Q: The target is an octanoyltransferase from an unclassified Halothiobacillus, and the binder is a 69-residue minibinder. How does the starting design sit on it?

Target: MSLIDYGADCDYAELLAKMQSFTRSRQPDTEDEFWVLSHRPVFTQGLNGQPQHVLDPGDIPVVRTDRGGQVTYHGPGQLVVYTLVDLKRAGVGVRAWVTALEQVVIDYLTEFAVQAERLQGAPGVYVDGAKIAALGLKVRQGRCYHGLSLNLDVDLAPFARINPCGMANLPVTDLRRCADIKRNQMPDYRQAGSAIVLGLQKILLEQSPMA

Starting binder: ELDEELLDLIRDYVNYLWDHDDDDLDIFFESYYRDGDRHYFSARTDDGDRFYVVFDINDLDDADLYVGF

Predicted complex (target, then binder):
Amino acid sequence: MSLIDYGADCDYAELLAKMQSFTRSRQPDTEDEFWVLSHRPVFTQGLNGQPQHVLDPGDIPVVRTDRGGQVTYHGPGQLVVYTLVDLKRAGVGVRAWVTALEQVVIDYLTEFAVQAERLQGAPGVYVDGAKIAALGLKVRQGRCYHGLSLNLDVDLAPFARINPCGMANLPVTDLRRCADIKRNQMPDYRQAGSAIVLGLQKILLEQSPMA
Amino acid sequence: ELDEELLDLIRDYVNYLWDHDDDDLDIFFESYYRDGDRHYFSARTDDGDRFYVVFDINDLDDADLYVGF
């Protein structure tokens, strides 16, 4: 299970094409990969994205994508982890994987004394009702891609230009706003991504069909 | 229109994809539309999870499952 750092300022369409190619061509013995990165500003519309939820994109490009969900935003200071995992081989159902993605973020936030939670019927991670992490997946033949985003230190203004998750006025936050730490104590996407990926790797090893 | 027997097979396969090794979750299809040979379902579980399924009815093993919010 490999961690690959794609860097900051990544182009969304390029990474999307890479995920699709990896997932299409992977073999039963291909090692799972976790891609850690940050995107340049972009709005993405998933499978059920509705045009009315893109209110005023301005100069930020809007890209159609093949994950589940409605429109969301990616940009500087947001960790993105793409999970290229063969869930069928791992013996892990999609429900359990979504739970794992949420849990590793919740656990990571406790390192900053931030108490986060799930909301029933609304996958993602929330702090005091404000969304701090989003999930989006596509699973084909048990092969998963896309993943999660975690807001570390993000310009949140672009979120006001959309209805994230199709929900008007959904509060959005980041770690910088929730944690009582100085800016030079903030993790960057590499530090946060490494911790998140380690957590996911441990969960997959524990879920491995050894029995 | 899909017949009830095929809908039950689809429901069983979606339950396997979603909950893999576990119990019979009740899965409710909330909406449906078709684009050529591809069939798009929105789904809800009895415990409140939501997702989308897209498949060709002639190849259920190639179904796509989408989660996102």
């Amino acid at each position: 299970m490999s961690l690959i750092d794609y860097g900051a300022d990544c182009d969304y369409a390029e990474l999307l094409a890479k995920m699709q190619s990896f997932t299409r061509s992977r073999q039963p013995d291909t090692e799972d990969e976790f891609w850690v990165l940050s995107h340049r500003p972009v709005f993405t519309q998933g499978l059920n994205g509705q045009p009315q939820h893109v209110l005023d994109p301005g100069d930020i490009p809007v890209v159609r994508t093949d994950r589940g969900g409605q429109v969301t935003y990616h940009g500087p200071g947001q960790l993105v982890v793409y999970t290229l995992v063969d869930l069928k081989r791992a013996g892990v159902g999609v429900r359990a994987w979504v739970t794992a993605l949420e849990q590793v973020v919740i656990d990571y936030l406790t390192e900053f004394a931030v108490q986060a939670e799930r909301l029933q019927g609304a996958p993602g991670v929330y702090v005091d009702g404000a969304k701090i992490a989003a999930l989006g997946l596509k699973v084909r033949q048990g092969r998963c891609y896309h993943g999660l985003s975690l807001n570390l230190d993000v310009d949140l203004a672009p979120f006001a230009r959309i209805n994230p998750c199709g929900m008007a006025n959904l509060p959005v936050t980041d770690l910088r706003r929730c944690a009582d730490i100085k800016r030079n104590q903030m993790p960057d996407y590499r530090q946060a991504g490494s911790a998140i990926v380690l957590g996911l790797q441990k969960i997959l090893l524990e879920q491995s069909p050894m029995a | 229109e899909l017949d009830e027997e095929l809908l039950d097979l689809i429901r069983d396969y979606v339950n396997y994809l979603w909950d893999h090794d576990d119990d019979d979750l009740d899965i409710f299809f909330e909406s449906y539309y078709r684009d050529g040979d591809r069939h798009y379902f929105s789904a809800r579980t009895d415990d409140g999870d939501r997702f989308y399924v897209v498949f060709d009815i002639n190849d259920l093993d190639d179904a796509d499952l989408y989660v996102g919010f």

A: The binder's fourth strand forms backbone hydrogen bonds with target L137 and V139. The end of its first helix meets target V94 and R95, and binder D19, D47 and D49 form salt bridges with that arginine. All structures and outcomes here come from computation, with no experimental confirmation.

Q: The first step combines Y16H, L17I and D19E in that helix. Y16 has no lasting target contact, L17 makes a backbone hydrogen bond with target V94, and D19 pairs with target R95. What happens?

A: Predicted binding is essentially unchanged, so the starting design stays. H16 makes no lasting contact either, I17 keeps the backbone bond, and E19 keeps the salt bridge while also leaning against R95. The main interactions survive, which may explain the tie.

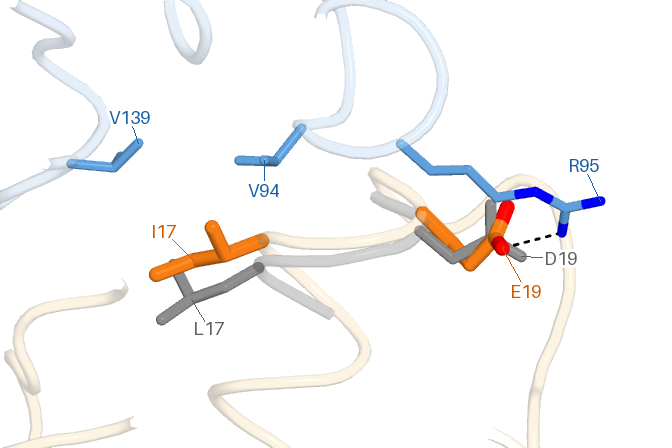
L17I and D19E near target V94, R95 and V139, with old side chains gray, new ones orange and target residues blue. Throughout, dashed lines are the polar contacts of just the one model drawn; the description keeps to bonds found in a majority of the models.

Q: What about D19L alone, replacing the aspartate paired with target R95?

A: It is predicted to improve binding and is carried forward. L19 rests against R95 without a salt bridge. An arginine has a nonpolar stem as well as a charged tip, and with other binder acids nearby, a neutral residue may suit this spot better than aspartate or glutamate.

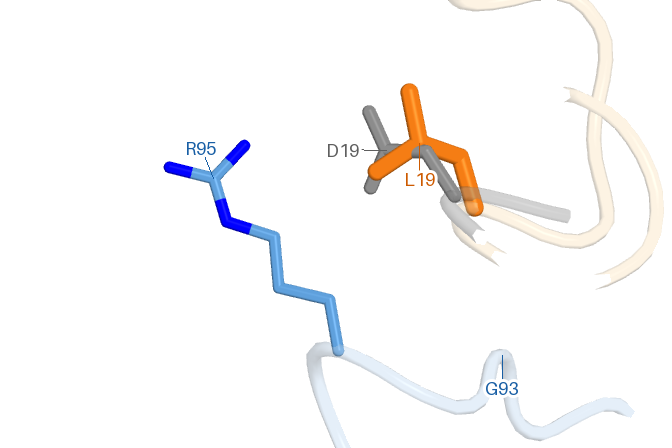
D19L beside target G93 and R95.

Q: Next come W18F, D62E and V67F. Helix residue W18 lies against target V94 and R95, loop residue D62 engages target R140 and Q141, and strand residue V67 makes a backbone bond with target L137.

A: The modelled interface deteriorates, and all three are dropped. F18 keeps the tryptophan's partners, E62 keeps the polar bonds but no longer lies against Q141, and F67 adds contact with target V98 and P123. Added contact is no guarantee of a better fit, though no single substitution can be blamed.

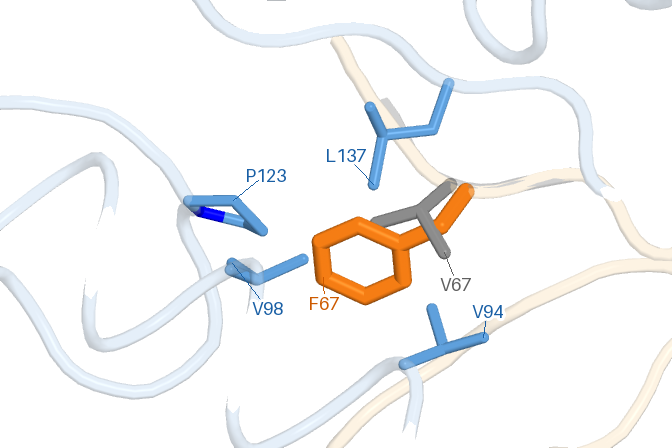
V67F among target V94, V98, P123 and L137.

Q: How about Y16H, D21Y and D49T? Y16 grazes target K88, D21 sits in a loop without lasting contact, and D49, in the third strand, pairs with target R95.

A: This is expected to be a weaker binder than the best design so far. Neither H16 nor Y21 holds onto the target, and T49 offers R95 only a hydrogen bond. Binder W18 loses its backbone bond to R95, and L19 its contact there. A looser hold on the arginine is a plausible cause, although the substitutions are not separated.

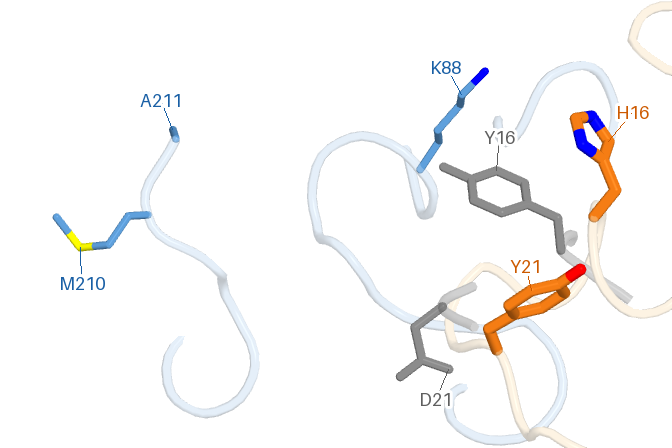
D21Y and Y16H with target K88, M210 and A211.

Q: Binder D47, in a loop, forms a salt bridge with target R95 and a backbone hydrogen bond to target Q120. What does D47K do?

A: It is predicted to impair binding, so the aspartate stays. K47 touches R95, but both polar interactions are gone, and its positive charge probably repels the arginine's.

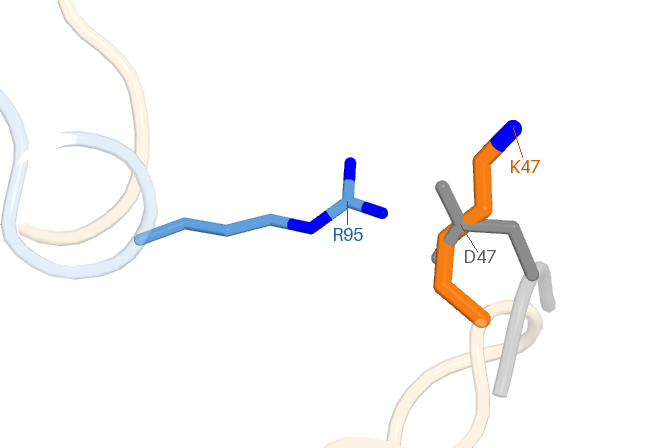
D47K next to target R95.

Q: F69N changes the binder's last residue, whose ring lies against target P123, A134 and C165. How does it fare?

A: The result is a predicted gain, making this the best design so far. N69 still touches P123 and C165, adds target A122, and hydrogen-bonds to target K131 and, backbone to backbone, to target Q70. A small amide can likely satisfy polar groups here that a phenyl ring cannot.

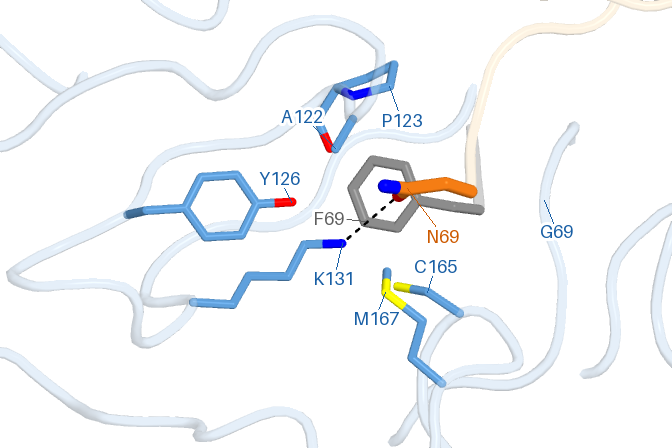
F69N amid target G69, A122, P123, Y126, K131, C165 and M167.

Q: Now take W18I, L65I and Y66F. W18 covers target V94 and R95. In the fourth strand, L65 touches target V94 and bonds to the backbone of V139, while Y66 lies against target L47, D66, R67, G68 and K138.

A: Together they give a predicted loss and are set aside. I65 keeps the leucine's contacts and F66 loses only R67. I18 retains the backbone bonds but no longer covers V94 and R95, which binder F51 now touches. Position 18 is a suspect, but this step cannot isolate it.

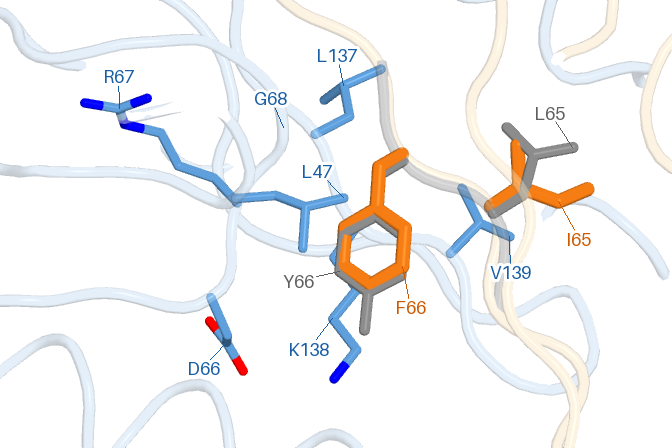
Y66F and L65I with target L47, D66, R67, G68, L137, K138 and V139.

Q: And W18I by itself, replacing the ring that lies on target V94 and R95?

A: Again the modelled interface deteriorates, so W18 remains. The backbone bonds persist and the side-chain contacts vanish. Isoleucine seems too small to cover the valine and the arginine as a broad aromatic ring does.

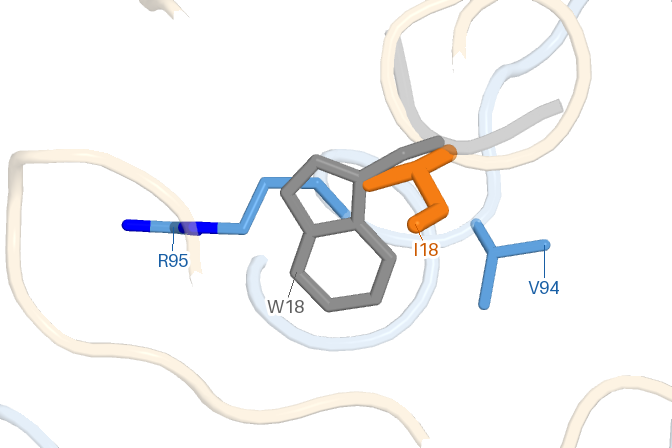
W18I beside target V94 and R95.

Q: Its neighbor L17 contributes just a backbone bond to target V94. What comes of L17Y?

A: There is no clear predicted change, and it is not adopted. Y17 keeps that bond and reaches target K88, Q141 and G142. Meanwhile binder D62 loses its salt bridge with target R140, and binder L65 its contact with V94, so gains and losses may cancel.

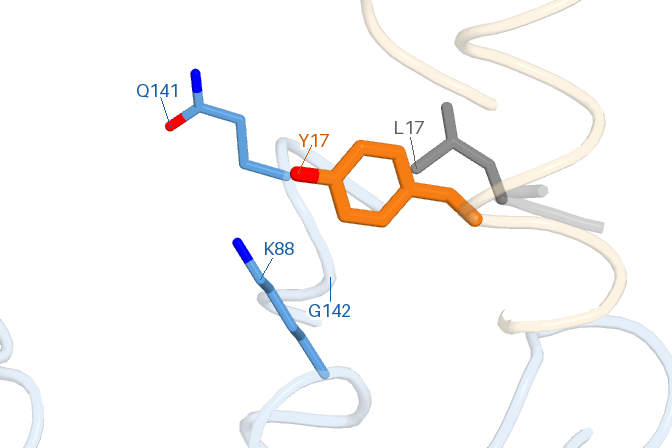
L17Y near target K88, Q141 and G142.

Q: Suppose L17Y comes with H20M and A63V. L17 has its backbone bond to target V94, H20 touches target G91 from the loop after the helix, and A63 only brushes target V139, R140 and Q141.

A: This version is expected to be a stronger binder, and all three are carried forward. Y17 again reaches K88, Q141 and G142, M20 lies along target K88, G91 and V92, and V63 remains peripheral. Binder Y13 gains a hydrogen bond to the backbone of Q141. Since L17Y alone makes little difference, the gain seems to need one or both companions. Flexible, nonpolar methionine may fit beside the lysine's stem, but its share is not isolated.

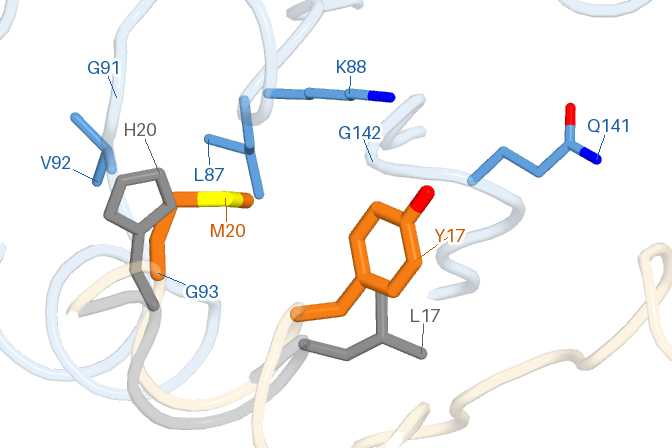
L17Y and H20M with target L87, K88, G91, V92, G93, Q141 and G142.

Q: In this new setting W18 still covers target V94 and R95. What does W18I do here?

A: It brings a large predicted loss and is rejected. I18 again keeps only the backbone bonds, while binder L19 loses contact with R95 and M20 with target K88. The tryptophan may also hold its neighbors in position.

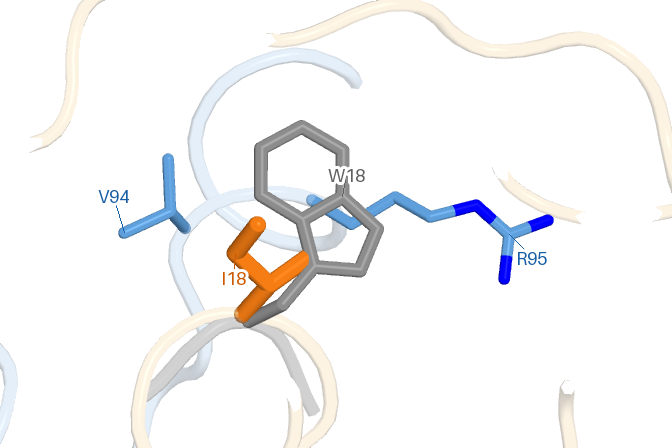
W18I with target V94 and R95.

Q: Y66F alone removes the hydroxyl from the binder ring lying against target L47, D66, R67, G68 and K138. Does that matter?

A: Predicted binding holds level, and Y66 is retained. F66 touches the same residues, suggesting that the ring does the work.

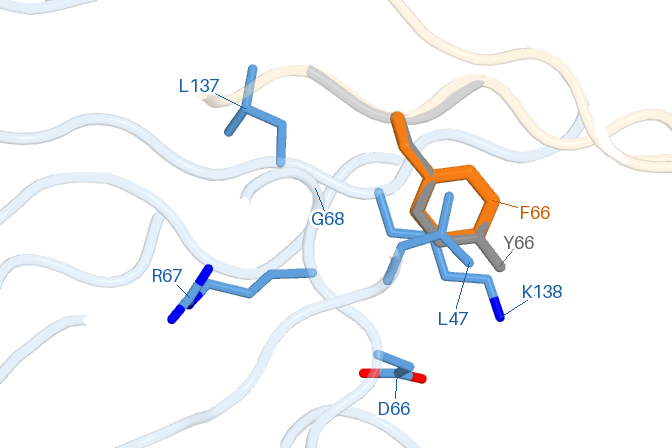
Y66F among target L47, D66, R67, G68, L137 and K138.

Q: What of L65I alone? L65 now contributes only its backbone bond with target V139.

A: The modelled interface is about as good as before, so leucine stays. I65 keeps the bond, as one might expect for an interaction that needs no particular side chain.

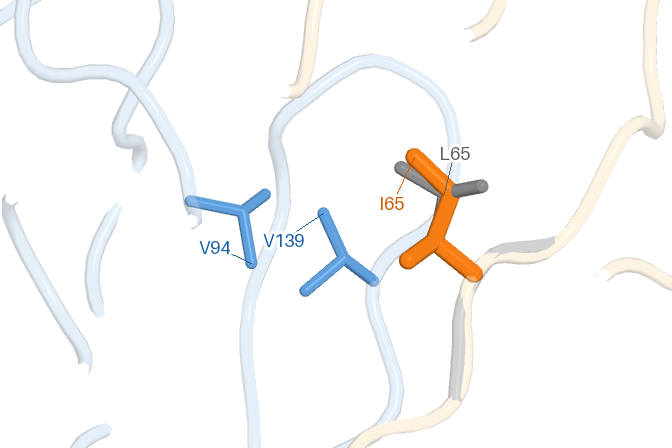
L65I near target V94 and V139.

Q: Helix residue Y16 now rests against target K88. How does Y16F compare?

A: Neither gain nor loss is predicted, and it is not kept. F16 rests on the same lysine, so the hydroxyl appears dispensable.

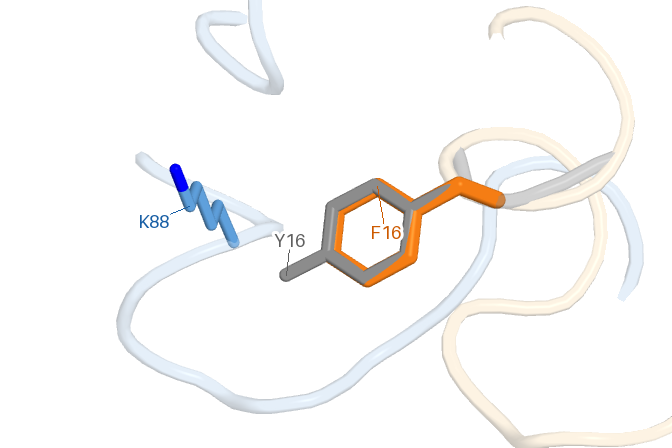
Y16F beside target K88.

Q: L25V shortens a binder loop residue that only skims target R95. Any effect?

A: Expected binding stays about the same, and L25 remains. V25 is just as marginal a contact, so there is probably little at stake.

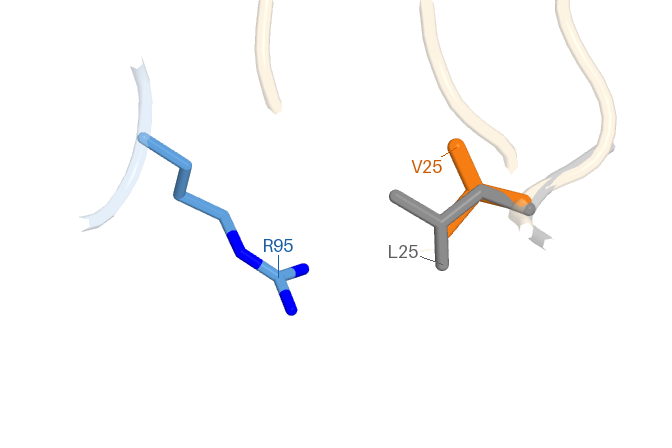
L25V near target R95.

Q: Binder R38, in the second strand, sits close to the similarly charged target R140. What happens with R38T?

A: The substitution is predicted to impair binding, so R38 stays. T38 has no lasting target contact, and binder M20 loses touch with target G91. Removing a like charge would ordinarily help, and the contacts do not really explain this result.

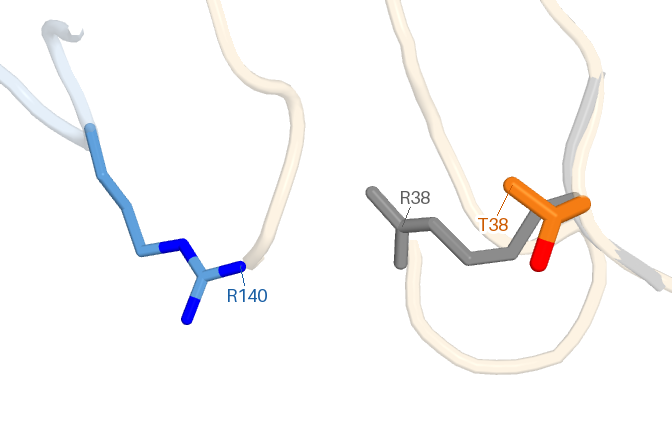
R38T with target R140.

Q: Binder D62 lies against that same R140. What does the longer D62E do?

A: The prediction hardly moves, and D62 is kept. E62 adds a salt bridge to R140, which may be worth little because binder D64 already pairs with it.

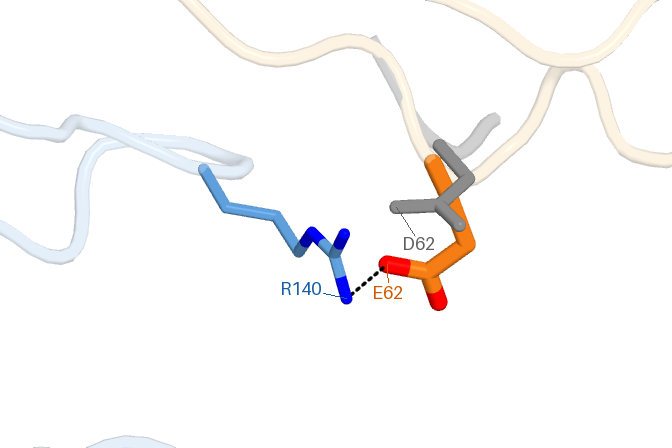
D62E beside target R140.

Q: And D61E, in the same loop, where D61 makes a backbone hydrogen bond to target Q141?

A: Predicted binding is much the same, so it is not adopted. E61 preserves the bond, which seems indifferent to the extra side-chain length.

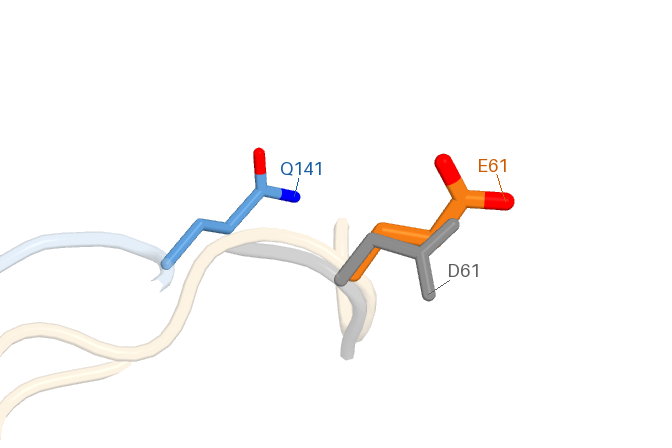
D61E next to target Q141.

Q: Which design comes out best overall?

A: The one carrying L17Y, D19L, H20M, A63V and F69N. It is expected to be a far stronger binder than the starting design, and its interface is predicted with confidence.

Final binder: ELDEELLDLIRDYVNYYWLMDDDDLDIFFESYYRDGDRHYFSARTDDGDRFYVVFDINDLDDVDLYVGN

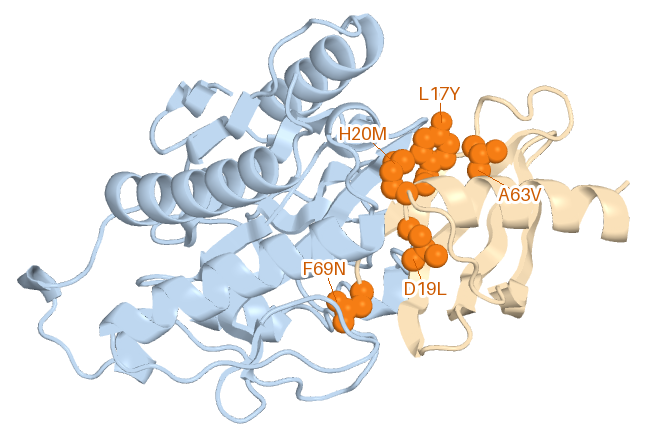
The whole final complex, with the target pale blue, the binder pale orange and side chains that differ from the start as orange spheres.

Q: So what does this target want from a binder?

A: Around target V94 and R95, the predictions favor tryptophan at binder position 18, nonpolar leucine at 19 and an acid at 47. Tyrosine 17 and methionine 20, adopted together with valine 63, extend the contact toward target K88.

Along the fourth strand, the favored design keeps backbone bonds from binder positions 65 and 67 to target V139 and L137. It pairs binder D64 with target K138 and R140, and has an aromatic ring at 66, where tyrosine and phenylalanine serve equally. At position 69, small, polar asparagine is preferred to phenylalanine.

Conservative substitutions at binder positions 16, 25, 61, 62 and 65 make little predicted difference. The predictions argue against shrinking W18 to isoleucine, putting a positive charge at 47 beside target R95, or replacing binder R38 with threonine, however unfavorable its charge looks.